A valine on a loop of the target, a DUF3168 domain-containing protein, offers a small greasy knob for a binder to grip. The binder here is a helical miniprotein of 85 residues. Everything that follows comes from modeled structures, so each effect on binding is a prediction and not a measurement.

Target sequence: MESLELGRVVKSILLQDEDISRQVGSKVYPLVADKGTSFPFIVYRRDGLTPSTNKDKLVYDTQVRMSFIVASSDYRQGLGICSKVIDVLLASQGRTIGGLEITDLELQDTSEEYREDTFLQLLSITVNIKNK

Starting binder: GVSREEFVARHQRNLRRFADLLEQQGGTPEQVEEFRRFAREVSRALPSLKVDYSSEEARRRGLERLFREYYGPAASAAVIAMLPQ

Structure prediction before any mutation:
């Protein structure tokens, strides 16, 4: 299922940005970071997906819900990375990347948390992908 | 309030669920096995966690302390934020 590849495609999109990759290196992980990782890093999760259907005809789009966390030991660095992640993701709207046609991408929510020396920027989005 | 027994059972279940999600979402067998080992360690320690169970913040801090002990400080905060609530 091509929509299952969205995580890998998003990871590549993020790491192709020079500002993001300069700050996190290759530390963009599905669900959990490596045990020995260091700040800053990004984790992401596919929260679910919903096929879009139309009673008059089958609509071949799939809406994928994704969450991201930017973890940092520095608030301004984490905020800056999160801001760039949002910009890069929004710029992918209307493009075909990694074989996936991204028809729409919406920022659903952002929030912040602080947990013992860790600043977290939390981001959730929805991505519509045209099925072939 | 949340009783100690409810808190322990809930997070033991959440850790198992998260390991399953990691496998479903493309975690390598090595990553999944490492997380399952961590989940077993924390699950075994949870019943002995001494915190003020009447305080949500104290429960969260206690859980985070266990995660940092078994998984490391940098990764633990993100794991906790990703766990189902």
């Amino acid at each position: 299922m091509e929509s299952l590849e969205l995580g890998r495609v998003v990871k590549s999109i993020l790491l192709q940005d020079e500002d993001i990759s300069r700050q996190v290196g290759s530390k963009v992980y599905p669900l959990v970071a490596d045990k020995g990782t260091s700040f800053p890093f990004i984790v992401y999760r596919r929260d679910g997906l919903t096929p879009s259907t139309n009673k008059d005809k089958l609509v071949y789009d799939t809406q994928v819900r994704m969450s991201f966390i930017v973890a940092s030991s520095d608030y301004r660095q984490g905020l800056g990375i999160c801001s760039k992640v949002i910009d890069v993701l929004l710029a992918s709207q209307g493009r075909t990347i990694g074989g996936l046609e991204i028809t729409d991408l919406e920022l659903q929510d952002t929030s912040e948390e602080y947990r013992e020396d860790t600043f977290l920027q939390l981001l959730s989005i929805t991505v519509n992908i045209k099925n072939k | 309030g949340v009783s100690r027994e409810e808190f322990v059972a809930r997070h033991q279940r959440n850790l198992r669920r998260f390991a399953d999600l990691l496998e479903q979402q493309g975690g390598t067998p090595e990553q999944v096995e490492e997380f399952r080992r961590f989940a077993r360690e924390v699950s075994r320690a949870l019943p002995s966690l001494k915190v003020d169970y009447s305080s949500e913040e104290a429960r969260r801090r206690g859980l985070e302390r266990l995660f940092r002990e078994y998984y490391g400080p940098a990764a633990s905060a993100a794991v906790i934020a990703m766990l189902p609530q």

That valine is V32, and its loop also carries the hydrophobic L31 and the charged D34 and K35. The site continues across strands bearing F41, V43, R45, R46, I69 and R115. The starting binder meets the loop with its first three helices and lays helix 4 against the strands. Each round makes one mutation in the working design, the best binder found up to that point.

## Round 1: F18R

What happens if F18, on the binder's first helix, becomes arginine?

Prediction: F18R is expected to reduce affinity. The phenylalanine rests against target L31 and V32, whereas the arginine variant cannot be placed on the target with confidence. Two hydrocarbon side chains offer nothing to compensate a charge, which probably makes them poor partners for arginine. F18 stays.

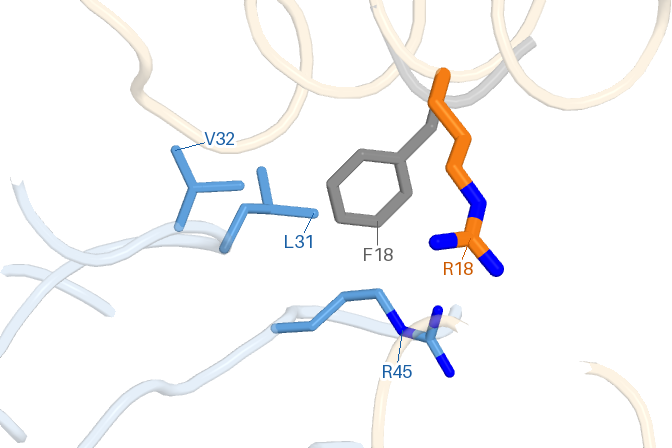
F18R near target L31, V32 and R45, with the variant laid onto the earlier pose, the old side chain in gray, the new one in orange and target residues in blue. The close-ups each come from a single predicted structure, whose polar contacts are dashed; some don't hold up in repeat predictions, and the text doesn't count them.

## Round 2: Q25E

How does the binder fare with glutamate in place of Q25, farther along helix 1?

Prediction: Q25E is expected to leave affinity about the same. The glutamine lies against target L31 and R46 and hydrogen-bonds to the R46 backbone. Glutamate keeps the L31 contact and forms a salt bridge with R46 instead, while binder E34 gains one with target K35. The new ion pairs may simply offset the lost hydrogen bond and packing. The working design keeps Q25.

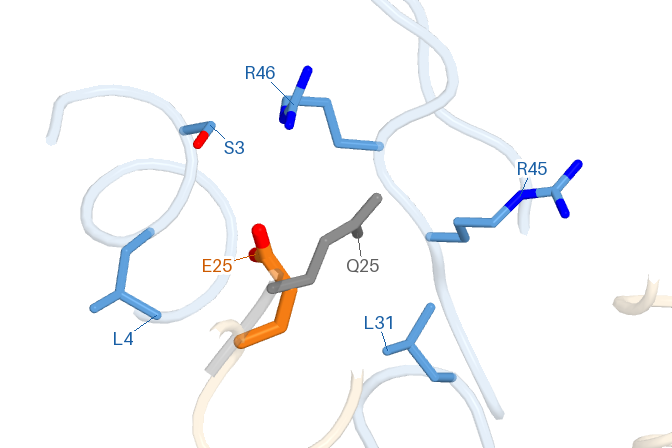
Q25E among target L4, L31, R45 and R46.

## Round 3: L22E

And what does glutamate do one helical turn earlier, at L22?

Prediction: This mutation is expected to hurt. Like F18, the leucine covers target L31 and V32, and its replacement leaves the modeled binding arrangement uncertain. A carboxylate pressed against these residues would give up water for little in return, a likely reason to prefer leucine. L22 is retained.

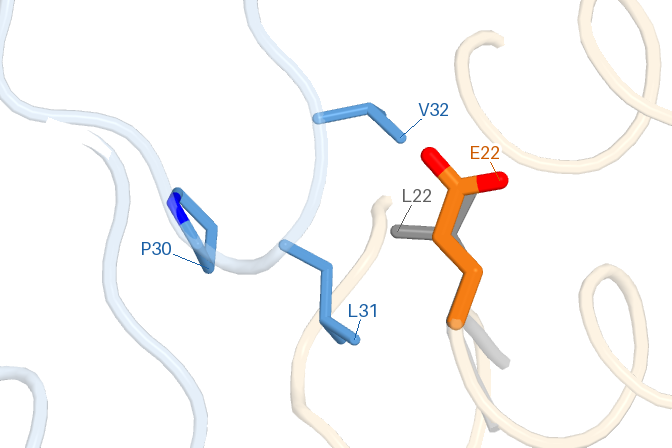
L22E beside target P30, L31 and V32, with the variant superimposed on the earlier pose.

## Round 4: I80F

What follows when I80, on helix 4, becomes phenylalanine?

Prediction: I80F is expected to enhance affinity greatly. Both side chains only graze target R115, so the direct contact does not explain the gain. Elsewhere, binder F67 moves onto target V32 as L22 and F35 leave it, and the backbones of binder Q25 and Y70 form hydrogen bonds to target Y44 and K35. Binder R60 also no longer sits near the like-charged R115. The larger ring may act by changing how the helices settle on the site. I80F enters the working design.

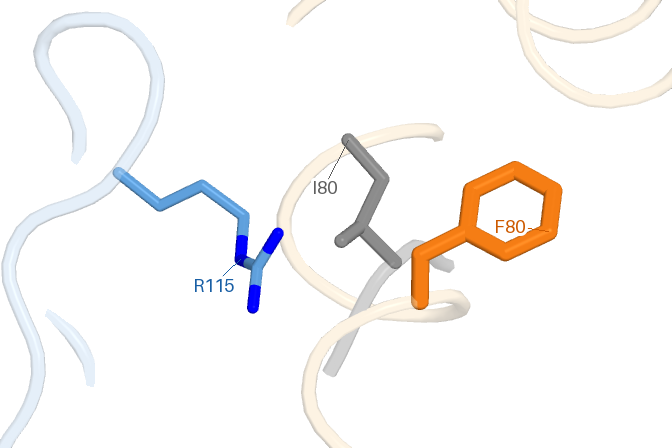
I80F next to target R115.

## Round 5: Y70Q

What is the effect of exchanging Y70, on helix 3, for glutamine?

Prediction: A large reduction in affinity is expected. The tyrosine lies along target K35 and hydrogen-bonds to it through its own backbone, but glutamine hardly reaches that lysine. Neighboring binder Y71 loses its contact with target V32 and its backbone bond to G36, and F67 also leaves V32. Binder L22 and F35 return to V32 and E64 pairs with target R115, evidently without making up the loss. An aromatic ring suits the long hydrocarbon stem of lysine and may steady this whole stretch, so Y70 remains.

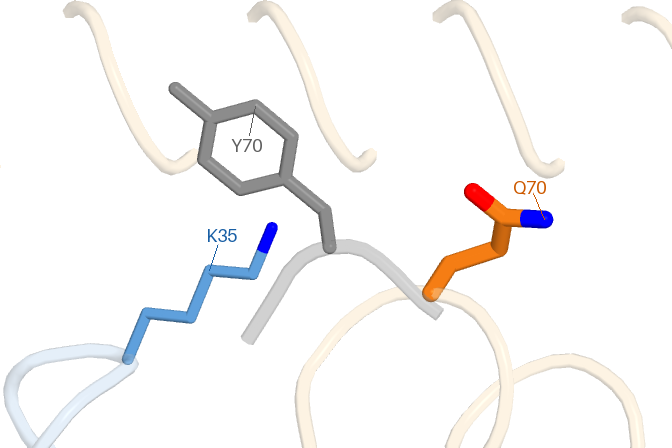
Y70Q alongside target K35.

## Round 6: Q24M

Does it matter whether position 24 of helix 1 holds glutamine or methionine?

Prediction: Q24M is expected to make little difference. Either residue hydrogen-bonds to target R8 through the binder's backbone, a bond that needs no particular side chain. Next door, binder Q25 trades the backbone of target R46 for that of L4, and binder Q31 comes against target D34. These shifts appear to balance, and Q24 is kept.

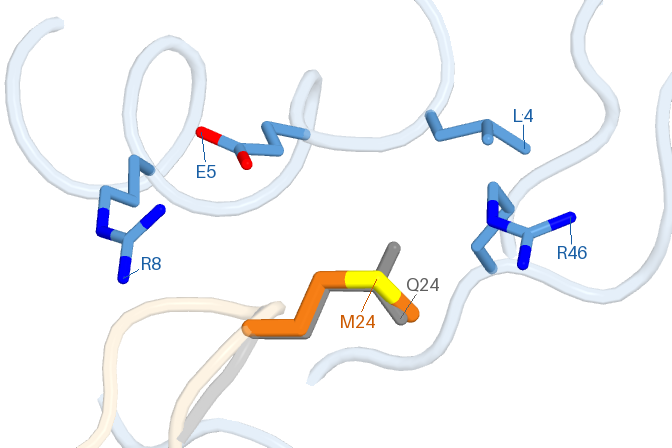
Q24M with target L4, E5, R8 and R46.

## Round 7: M82F

What if M82, near the end of helix 4, is replaced by phenylalanine?

Prediction: Affinity is expected to stay roughly level. The methionine spreads across target V43, Y44, R45, S67 and I69, and its backbone hydrogen-bonds to R45. Phenylalanine covers the same residues and adds L31, but the hydrogen bond is gone. Elsewhere, binder F35 regains target V32 and binder E64 pairs with target R115. The strand surface seems to accept either large, uncharged side chain. M82F is not adopted.

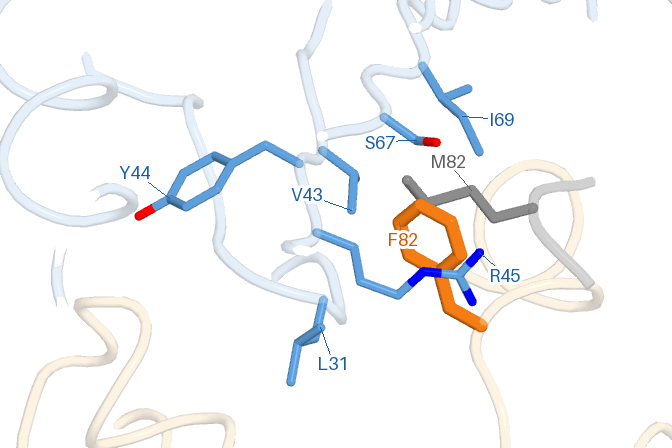
M82F against target L31, V43, Y44, R45, S67 and I69, with the old binder laid onto the new pose.

## Round 8: M82K

How does lysine do at the same position?

Prediction: M82K is expected to hurt badly. Methionine's contacts across the strands give way to a complex that cannot be modeled reliably. Lysine is similarly long and flexible, but it would bring a positive charge close to target R45 and the hydrophobic V43 and I69. Repulsion and the cost of burying that charge are plausible causes. The working design is unchanged.

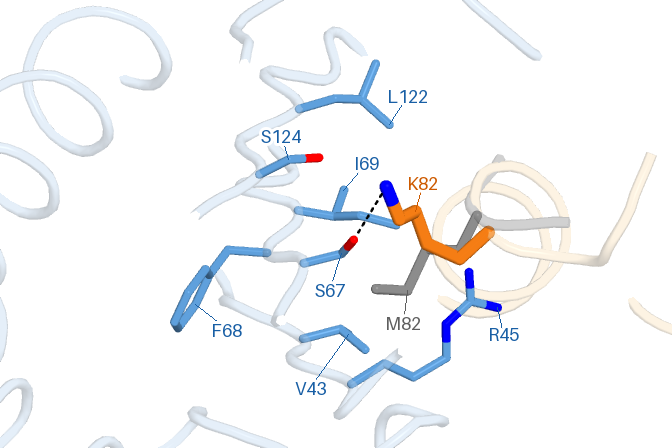
M82K near target V43, R45, S67 and I69.

## Round 9: M82A

What comes of shortening M82 to alanine?

Prediction: The mutation is expected to reduce affinity sharply. The backbone bond to target R45 survives, but all of methionine's packing on the strands disappears. Binder Q25 and Y70 lose their backbone bonds, L22 and F35 replace F67 on target V32, and binder E64 ends up near the like-charged target E116. A methyl group apparently gives up the packing without supplying anything in its place. M82A is set aside.

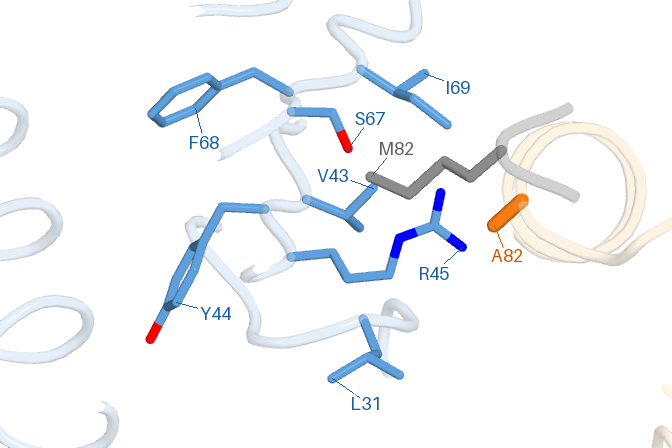
M82A facing target L31, V43, Y44, R45 and I69.

## Round 10: Y71E

How does the interface respond when Y71, on helix 3, becomes glutamate?

Prediction: Y71E is expected to hurt severely. The tyrosine nestles against target V32, D34 and K35, and its backbone bonds to that of G36. With glutamate, no dependable binding position emerges. Although it could in principle pair with K35, it lacks the ring's broad surface and would put a negative charge near D34. Y71 stays.

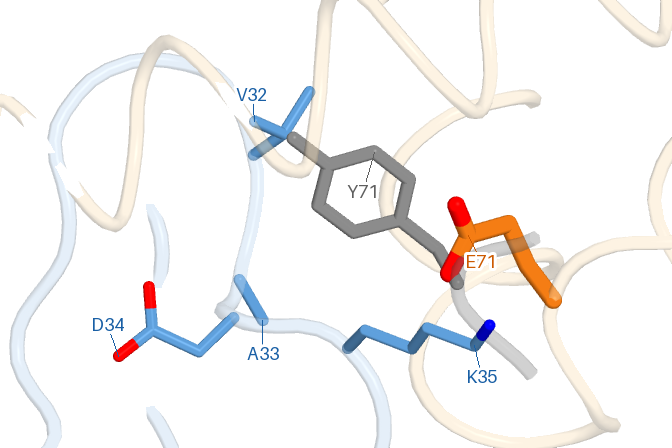
Y71E at the target loop formed by V32, A33, D34 and K35.

## Round 11: Y71P

What does proline do in place of that tyrosine?

Prediction: Y71P is expected to reduce affinity greatly, and where the variant would sit is unclear. Proline cannot reproduce the ring's coverage of target V32, D34 and K35. It also has no backbone NH and may distort helix 3. Since glutamate and proline both fare poorly, loss of the aromatic ring is the simplest shared explanation. The tyrosine is again retained.

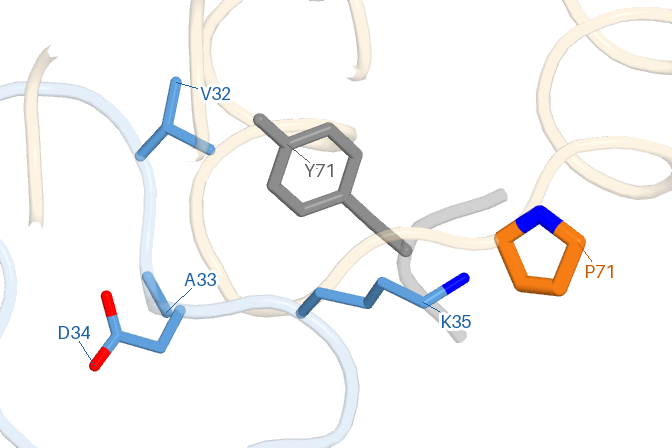
Y71P by target V32, A33, D34 and K35, with the variant overlaid on the earlier pose.

## Round 12: M82N

Back on helix 4, what is the result of turning M82 into asparagine?

Prediction: M82N is expected to enhance affinity. Asparagine gives up methionine's packing on the strands, but keeps the backbone bond to target R45, and its side chain hydrogen-bonds to the backbone of target L31. Binder L22 and F35 again replace F67 on target V32. The gain comes even though binder R68 loses its salt bridge with target E116, Q25 loses its bond to Y44, and R60 returns near R115.

Alanine also lost the packing, so the new hydrogen bond probably makes the difference. This position seems to need an uncharged side chain that either fills the surface or bonds to the neighboring backbone. M82N is carried forward alongside I80F.

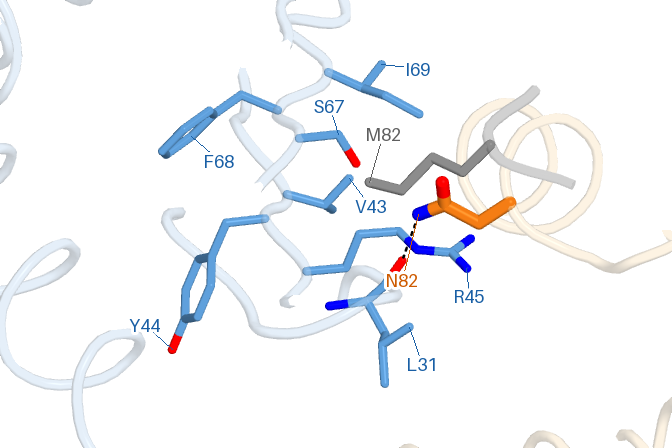
M82N with target L31, V43, Y44, R45 and I69.

## Round 13: N82D

What changes if the new N82 becomes aspartate?

Prediction: N82D is expected to hurt greatly. Asparagine bonds to target L31 and R45, while the aspartate variant has no well-defined placement. The two side chains are nearly the same shape, but aspartate lacks the amide NH2 that can donate a hydrogen bond to a backbone carbonyl, presumably that of L31. It also brings a charge toward hydrophobic residues, and nearby R45 does not appear to compensate. N82 stays.

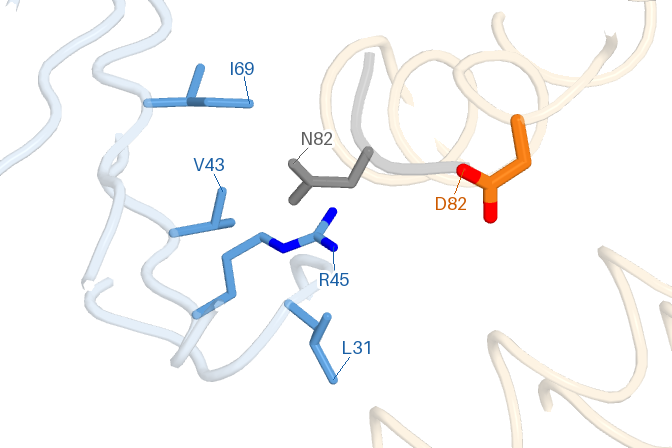
N82D near target L31, V43, R45 and I69, with the variant laid onto the earlier pose.

## Round 14: L22V

How does valine compare with leucine at position 22 of helix 1?

Prediction: L22V is expected neither to help nor to hurt appreciably. In the working design, leucine touches target P30, L31 and V32. The shorter valine loses P30 but holds the other two. Taken with the glutamate result, this suggests that hydrophobic character matters more here than exact size. The working design keeps L22.

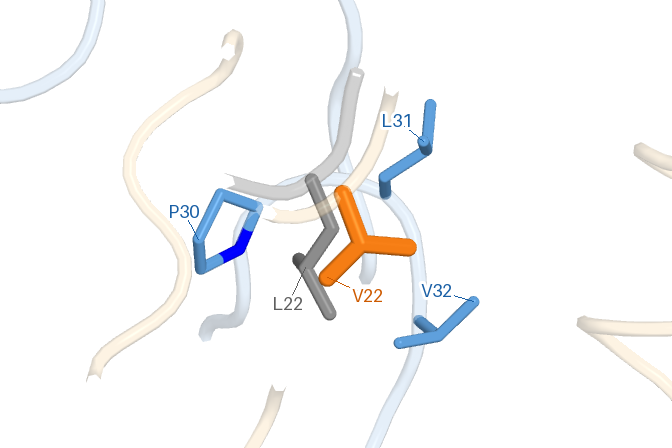
L22V against target P30, L31 and V32.

## Round 15: L83F

What about phenylalanine in place of L83, in the binder's tail beyond helix 4?

Prediction: L83F is expected to help. Neither side chain makes a lasting contact with the target, and the only contact gained is between binder Q25 and target R45. The ring might affect how the tail packs within the binder, but the interface contacts leave the benefit largely unexplained. L83F joins the working design.

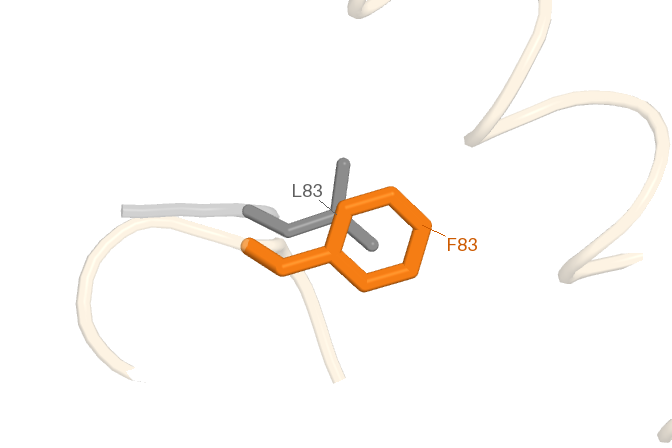
L83F, with no target residue close enough to be drawn.

## Round 16: A75L

What happens when A75, early in helix 4, becomes leucine?

Prediction: A steep reduction in affinity is expected from A75L. Alanine touches target K35, and leucine reaches T37 and F41 as well, while binder Y70 gains packing on K35. However, binder Q25 leaves target R45, and binder E34 loses its hydrogen bond to the K35 backbone, though it also escapes the like-charged D34. The bulkier side chain may wedge the partners out of their favored fit, a reminder that added contacts need not improve a design. A75 is kept.

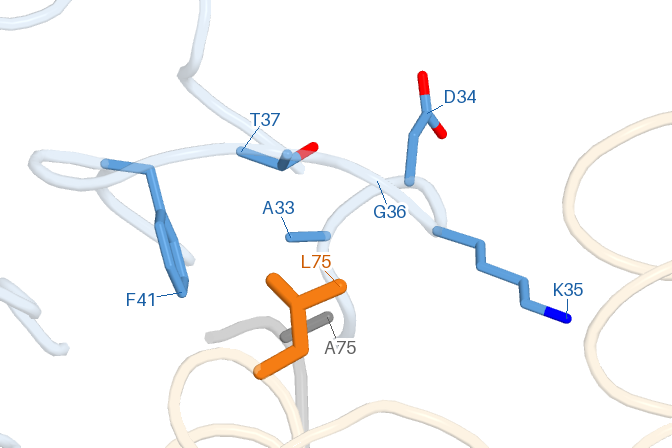
A75L among target A33, D34, K35, G36, T37 and F41.

## What the target asks of a binder

The best design overall carries I80F+M82N+L83F. Its modeled interface is confident, and its affinity is expected to be much higher than that of the starting binder.

Final binder: GVSREEFVARHQRNLRRFADLLEQQGGTPEQVEEFRRFAREVSRALPSLKVDYSSEEARRRGLERLFREYYGPAASAAVFANFPQ

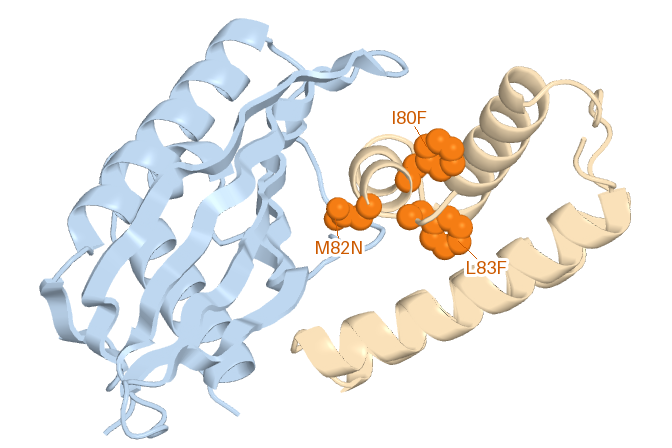
The whole final complex, with the target in pale blue, the binder in pale orange and the side chains that differ from the start as orange spheres.

The predictions favor a hydrophobic cover over target L31 and V32. Binder F18 and L22 supply it, with valine an acceptable substitute at 22, and the untested L21, F35 and V79 add to it. Along the loop around target K35, the predictions favor keeping the aromatic Y70 and Y71, with a small residue at 75.

On the strand side, binder A77 and A78 lie against target T118, F41 and V43. Position 82 does best with asparagine, whose neutral amide bonds to the backbone of target L31, ahead of methionine or phenylalanine. Phenylalanine is favored at 80, where it finally rests on target R115, and at 83, though both benefits may be indirect. Positions 24 and 25 tolerate the replacements tried, and a salt bridge to target R46 brings no clear predicted gain.

The changes to avoid, according to these predictions, are arginine at 18, glutamate at 22, either charge or a bare alanine at 82, loss of the rings at 70 and 71, and the bulk of leucine at 75.